# A nanobody against a CheY-like chemotaxis protein

The surface this binder covers is a largely hydrophobic helix face, with an acidic loop at one end and a short strand alongside. It belongs to a CheY-like chemotaxis protein from Leeuwenhoekiella aestuarii, and the binder is a 119-residue nanobody. Every structure and binding outcome here is computed, and none is measured.

Target: MEIEILIVDDDPIFHLMISNLLKNLGVSKIKSILDPKEGLNYLLTHKDVPDILFLDINMPKLSGWQLLDSLNNSKVDLLSMKIYIVTSSIDKYDKDKSKEYNIVNFLNKPLKPNTLRKIVVEF

Starting nanobody: QVQLVESGGGLVQAGGSLRLSCTASGRISDNFLFAWFRQAPGKEREFLATVLVSDGRKYYMDSVKGRFTISRDKGKNTVYLQMDSLKPEDTAVYYCTAIDVTDFELQYWGQGTQVTVSS

Predicted complex (target, then binder):
């Protein structure tokens, strides 16, 4: 089964690294979006939600939390999408705030190959 | 179409140095990054280093940090990989790539250049 992965993160280097790792795991349906407003628009207008969303929190102009708030106020079916928050560090506030959303887990940057392998294999 | 041509590969003894060059044959806009990858026989392709065209920010994987240096010329059409303190484990085909950061599916890849480090 082909896994469809959406990555929303403003850092081009992160996209390079994660897409290389995912391709090595055999994932072929990877959508990379740097602008969080474009990421939000993609999710709001795309007929089928991705299987997995990797979402950065700290992005200019629209945070990952603001993006999730907008999705929760929409008609998009989020129950079938697994959401992973990607961040350079995780504090208690972010962990507590994640309980307000359907977040599978937090991932620290830089992502380790074994972490991605477990996510893709267990899907 | 943009074509990337690598040069500077070859045979070198452990502890030696090589400088790889990669020249783009077409216009590379500020929306691109240059990156170096390598692939050893029987191994997955490995990302090594990158430089963003827009602001020159660089990143190195830990396996090569301190030994390899990525740089660009002022013309923005050539990127270099200076490889120092080479080890037999560095033996691989080295690839230059240019990737549009606004559309990551738009990628240009070189043919690769062989680097062989003898013990």
């Amino acid at each position: 089964m082909e896994i469809e992965i959406l990555i929303v993160d403003d850092d081009p280097i992160f996209h390079l690294m994660i897409s290389n790792l995912l391709k090595n795991l055999g994932v072929s349906k990877i959508k990379s979006i740097l602008d969080p407003k474009e990421g939000l628009n993609y999710l709001l207008t795309h007929k089928d939600v991705p299987d997995i969303l990797f979402l950065d929190i700290n992005m200019p102009k629209l945070s990952g939390w603001q993006l999730l708030d907008s999705l929760n106020n929409s008609k998009v079916d989020l129950l079938s999408m697994k959401i992973y928050i990607v961040t350079s560090s995780i504090d208690k506030y972010d962990k507590d705030k994640s309980k307000e959303y359907n977040i599978v887990n937090f991932l620290n940057k830089p992502l380790k190959p074994n972490t991605l392998r477990k996510i893709v294999v267990e899907f | 179409q943009v074509q990337l041509v690598e040069s500077g590969g070859g045979l070198v003894q452990a502890g030696g140095s090589l400088r790889l060059s990669c020249t783009a044959s077409g216009r590379i806009s500020d929306n691109f990054l240059f990156a170096w990858f390598r692939q050893a026989p029987g191994k997955e392709r490995e990302f090594l280093a990158t430089v963003l065209v827009s602001d020159g920010r660089k990143y190195y994987m830990d396996s090569v940090k301190g030994r390899f240096t990525i740089s660009r010329d002022k013309g923005k059409n050539t990127v270099y990989l200076q490889m120092d303190s080479l080890k037999p484990e560095d033996t691989a085909v080295y690839y230059c790539t240019a990737i549009d950061v606004t559309d990551f599916e738009l990628q240009y890849w070189g043919q690769g250049t062989q680097v062989t480090v003898s013990s």

Numbering runs sequentially along each chain, without an antibody scheme. The target's helical surface presents P12, I13, H15, L16, M17, N20, L21 and N24. D11 and L34 lie in loops, and K31 and S32 in the strand.

The starting nanobody touches target L16 with L33 of CDR1. CDR2 places T50, L52 and Y59 around target I13 and pairs R57 with target D11. CDR3 reaches target P12 and L34 through V101 and F104. Framework residues F37, E44, R45 and F47 meet the helix farther along. Each candidate below edits the nanobody and is compared with the best design so far.

## R57D and F104D

With R57D and F104D in place, predicted binding falls sharply, and no reliable pose emerges. R57 had formed a salt bridge with target D11, which an aspartate would instead repel. F104 had covered target P12, H15, L16, S32 and L34, a mostly nonpolar patch where burying charge is costly. Either edit could explain the loss, and the starting design stays.

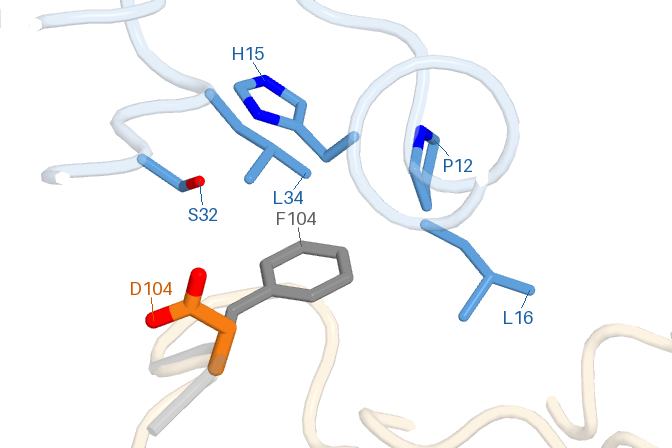
F104D laid onto the earlier pose beside target P12, H15, L16, S32 and L34, with the old side chain gray, the new one orange and target residues blue. Only one of the repeated predictions is pictured each time, with dashes for its possible hydrogen bonds; the description keeps to bonds found in a majority of the models.

## L33M, V101T and F104W

From what the model says, L33M, V101T and F104W likely enhance binding. Flexible M33 extends the leucine's contact with target L16 to P12 and I13. T101 keeps target P12 but releases L34, while W104 covers the same patch as the phenylalanine. In the framework, F47 replaces F37 against target N20, and R45 loses its backbone hydrogen bond to target N24. The wider reach of M33 may drive the gain, though no edit is isolated. All three carry forward.

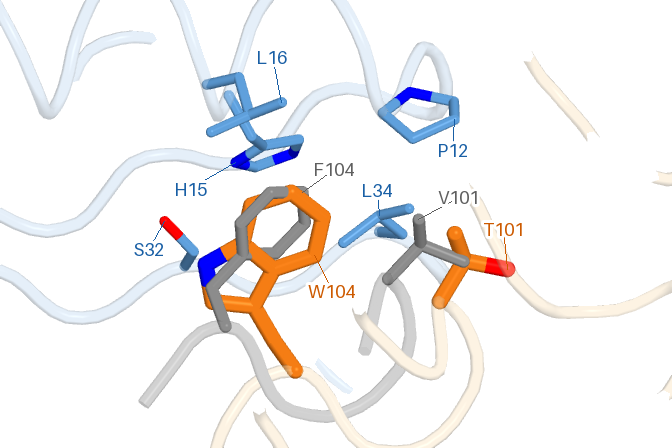
F104W and V101T with target P12, H15, L16, S32 and L34.

## L52R, Y59S and T101S

With L52R, Y59S and T101S in place, the target is predicted to be engaged far worse than by the best design so far. The model cannot settle on a pose. L52 had rested on target P12 and I13, Y59 on I13 and M17, and T101 on P12. One new charge and two smaller side chains plausibly strip away this nonpolar cover.

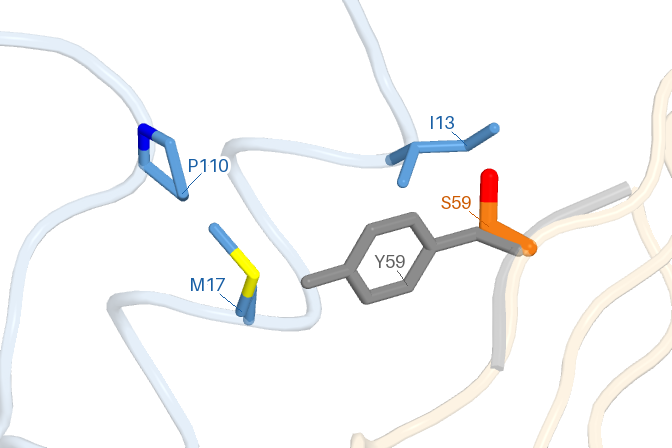
Y59S laid onto the earlier pose, with target I13, M17 and P110.

## T50R, L52T and R57P

According to the structural model, T50R, L52T and R57P greatly decrease binding, leaving no dependable pose. Arginine is long and charged for the place T50 held against target I13 and L16. Threonine offers target P12 and I13 less surface than L52 did, and proline cannot pair with D11.

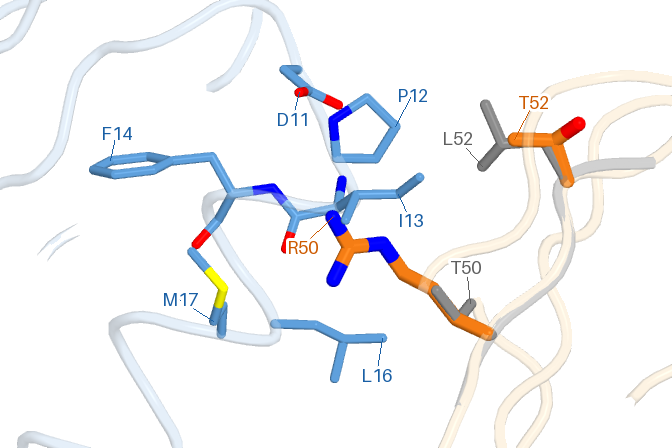
T50R and L52T laid onto the earlier pose, with target D11, P12, I13, F14, L16 and M17.

## A35L, L52F and T101Y

With A35L, L52F and T101Y in place, computed binding falls. The nanobody docks differently. CDR1 position 35, which only grazed target L16, now meets I13. F52 leaves target P12 and I13 for L16 and N20. Y101 moves from target P12 to M17, N20 and L21, hydrogen bonding to N20. Three larger side chains may not fit the earlier arrangement, and the candidate is set aside.

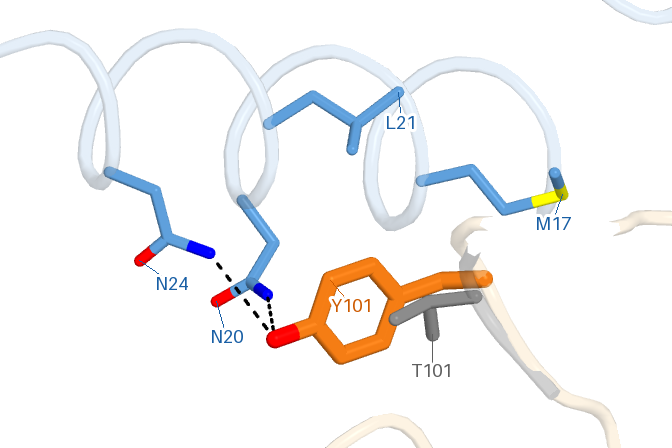
T101Y with target M17, N20, L21 and N24, the old binder laid onto the new pose.

## R57Y and Y59I

From what the model says, R57Y and Y59I likely diminish binding severely. No convincing pose remains. Tyrosine cannot supply the charge R57 offered target D11, and isoleucine, though hydrophobic, lacks the reach of Y59 across target I13 and M17.

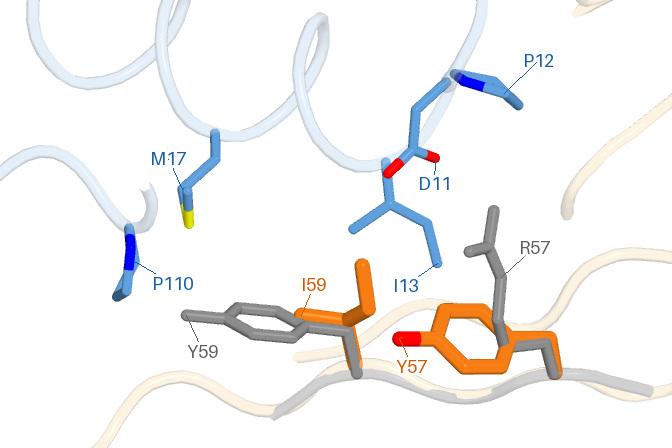
R57Y and Y59I laid onto the earlier pose, with target D11, P12, I13, M17 and P110.

## A35E, Y59F and T101N

With A35E, Y59F and T101N in place, the modelled engagement is far worse than for the best design so far, and the pose is uncertain. A35E brings a charge near target L16, and T101N puts a more polar group beside P12. Y59F keeps the ring that lay on target I13 and M17, so it is chemically the mildest edit, but its own effect is hidden.

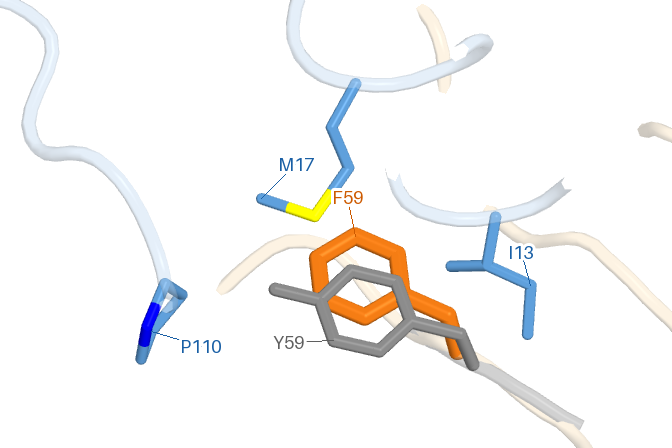
Y59F with target I13, M17 and P110.

## F32W, T102R and W104M

According to the structural model, F32W, T102R and W104M increase binding. Neither CDR1 position 32 nor CDR3 position 102 holds a steady contact before or after. M104 retains the tryptophan's partners, target P12, H15, L16, S32 and L34, suggesting that this patch needs no aromatic ring. Framework F37 trades target L16 for N20. These contacts do not clearly explain the gain. All three edits are kept.

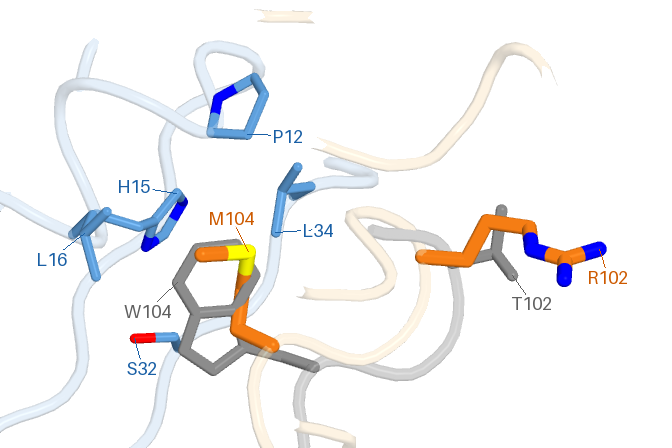
W104M and T102R with target P12, H15, L16, S32 and L34.

## M33E, L52Y and K58R

With M33E, L52Y and K58R in place, predicted binding drops steeply and no pose is trustworthy. Glutamate puts a charge where M33 lay against target P12, I13 and L16. Tyrosine may crowd the spot L52 filled on P12 and I13. K58R conserves the charge of a CDR2 residue that only brushed target I13.

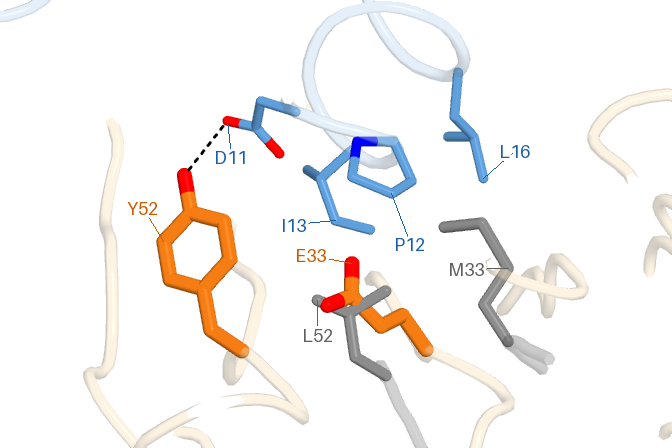
M33E and L52Y with target D11, P12, I13 and L16.

## L52K, R57Y and Y59H

From what the model says, L52K, R57Y and Y59H likely weaken binding a great deal. All three new residues still touch target I13, but K52 loses P12, Y57 loses the D11 salt bridge, and M33 slips off I13. Elsewhere, E44 gains a salt bridge to target R117, R45 a backbone hydrogen bond to N20, and E105 a contact with K31. These peripheral additions apparently cannot compensate.

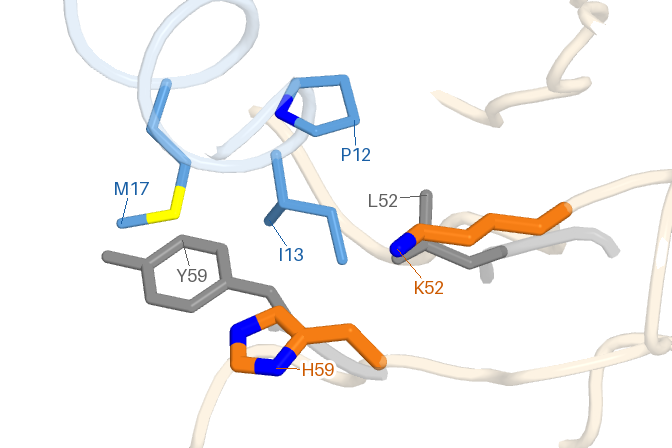
Y59H and L52K with target P12, I13 and M17.

## T50N, Y59S and E105G

With T50N, Y59S and E105G in place, the target is expected to be engaged much less well than by the best design so far. The pose shifts. N50 moves from target I13 to P12, S59 still touches I13, and G105 in CDR3 loses a faint contact with target I30. Although F37 regains target L16, the unedited L52 loses P12 and I13, and R57 loses its bridge to D11. The CDR2 contacts seem to depend on one another.

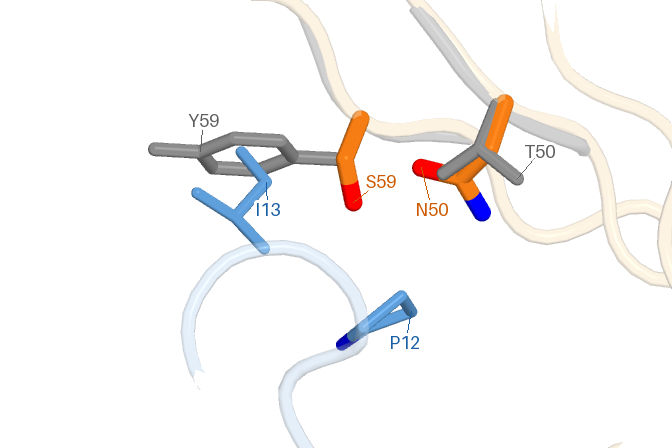
Y59S and T50N with target P12 and I13, the old binder laid onto the new pose.

## R57A, Y59M and T101S

According to the structural model, R57A, Y59M and T101S decrease binding heavily, with no credible pose. Alanine removes the charge facing target D11, methionine replaces the ring on I13, and serine takes a methyl group from the residue on P12. Their separate costs are unknown.

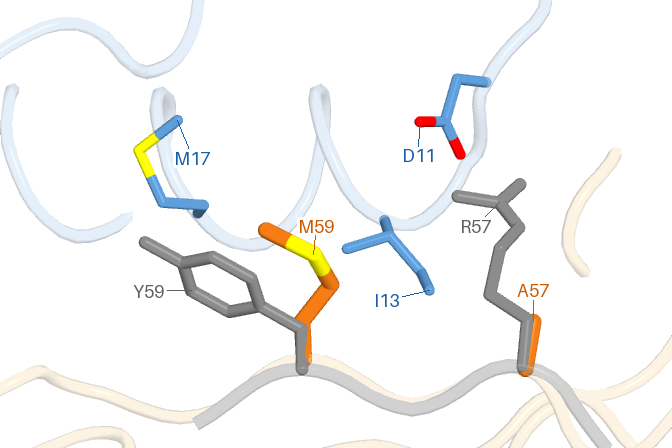
Y59M and R57A laid onto the earlier pose, with target D11, I13 and M17.

## R57Q and T101S

With R57Q and T101S in place, modelled binding falls a long way. Q57 still touches target I13 and S101 still touches P12, but the D11 salt bridge disappears and L52 loses P12. With so little else altered, this is the clearest hint that the charge at position 57 matters, although T101S may contribute.

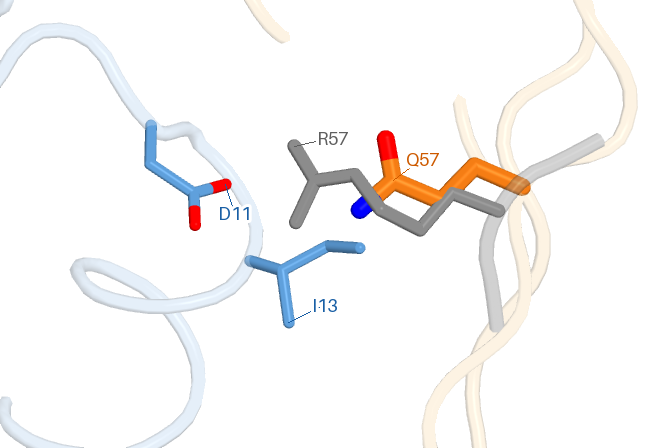
R57Q with target D11 and I13.

## F34W and L106T

From what the model says, F34W and L106T likely improve binding. Neither CDR1 position 34 nor CDR3 position 106 steadily touches the target, before or after, so contacts offer no explanation. An indirect effect on how the loops sit is possible. Both edits carry forward.

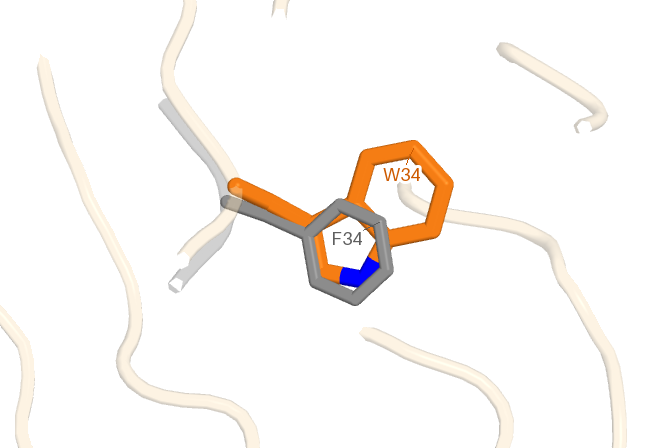
F34W, with no target residue close enough to draw.

## R57Y, R102K and D103G

With R57Y, R102K and D103G in place, predicted engagement is worse than for the best design so far. Y57 keeps target I13 but loses the D11 bridge. In CDR3, K102 gives up a light touch on target L34, while G103 skims L34 as well as S32. F47, T50 and L52 lose target N20, L16 and P12, respectively. F37 gains target L16 and R45 hydrogen bonds to N20, which may explain why this loss is milder than with other R57 replacements.

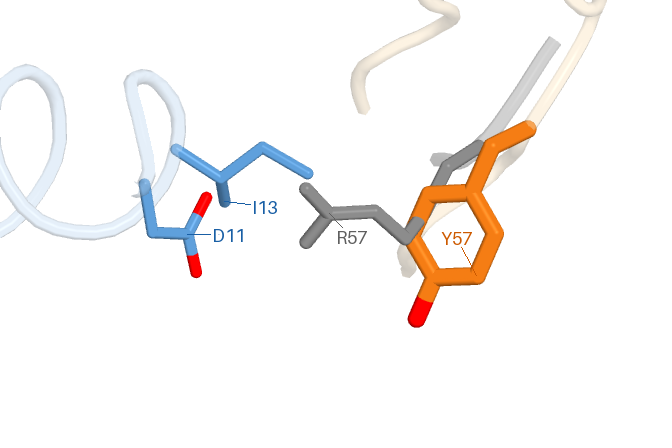
R57Y with target D11 and I13.

## T50I, Y59E and M104F

According to the structural model, T50I, Y59E and M104F strongly decrease binding. I50 keeps target I13 and L16, but E59 holds only I13, losing M17. F104 touches target L34 at the expense of L16, and F47 loses N20. Since earlier best designs carried F104, the charge beside target I13 is a likelier culprit.

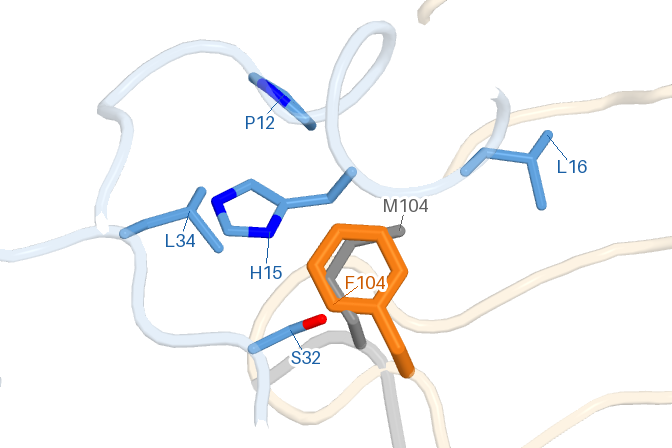
M104F with target P12, H15, L16, S32 and L34.

## M33A and R57E

With M33A and R57E in place, computed binding falls markedly. A33 loses the methionine's hold on target P12, I13 and L16. E57 still touches I13, but now carries the same charge as D11, and the bridge is gone. Both packing and charge pairing plausibly contribute.

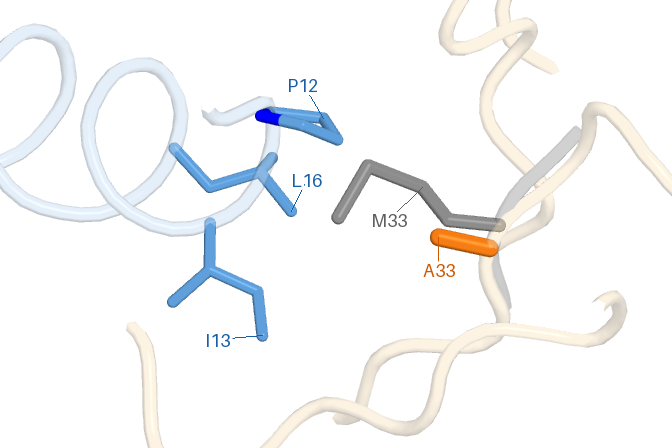
M33A with target P12, I13 and L16.

## T50R, Y59Q and T101N

From what the model says, T50R, Y59Q and T101N likely diminish binding greatly, and the nanobody cannot be placed reliably. T50 had met target I13 and L16, Y59 I13 and M17, and T101 P12. Each replacement is more polar, which probably suits these nonpolar partners poorly.

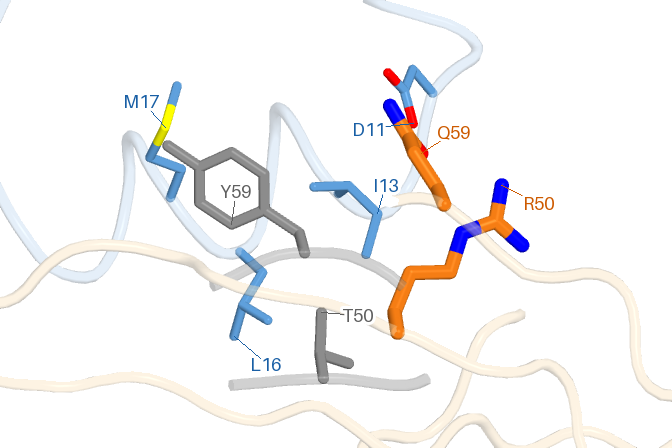
T50R and Y59Q laid onto the earlier pose, with target D11, I13, L16 and M17.

## The resulting design

The best design overall carries F32W, L33M, F34W, V101T, T102R, F104M and L106T. It is predicted to bind far better than the start, with a confidently modelled interface.

Final nanobody: QVQLVESGGGLVQAGGSLRLSCTASGRISDNWMWAWFRQAPGKEREFLATVLVSDGRKYYMDSVKGRFTISRDKGKNTVYLQMDSLKPEDTAVYYCTAIDTRDMETQYWGQGTQVTVSS

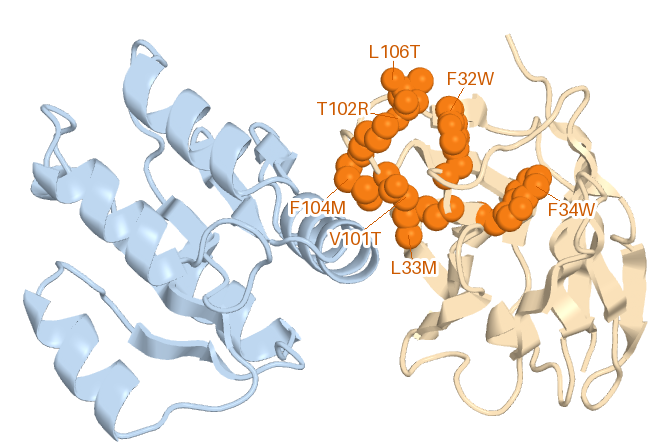
The final complex, with the target pale blue, the binder pale orange and side chains that differ from the start as orange spheres.

## What this target wants

The predictions favor close, uncharged cover over target P12, I13, L16 and M17. On the nanobody, that means a long nonpolar residue at 33 and a large hydrophobic one at 104, with methionine in the best design at both. It also means compact T50 and T101, aliphatic L52 and aromatic Y59. I99 adds contact with target L16, while framework F47 covers L16 and M17 and joins F37 on N20.

They also favor the positive charge of R57 opposite target D11. Every candidate that changes R57, Y59, L52 or T50 fares worse, although always with other edits present, so each preference is an inference. The predictions argue against new charges on the hydrophobic patch, trimming the side chains that cover it, and enlarging several at once. Two of the gains involve positions with no steady target contact, so those are worth exploring while CDR2 stays intact.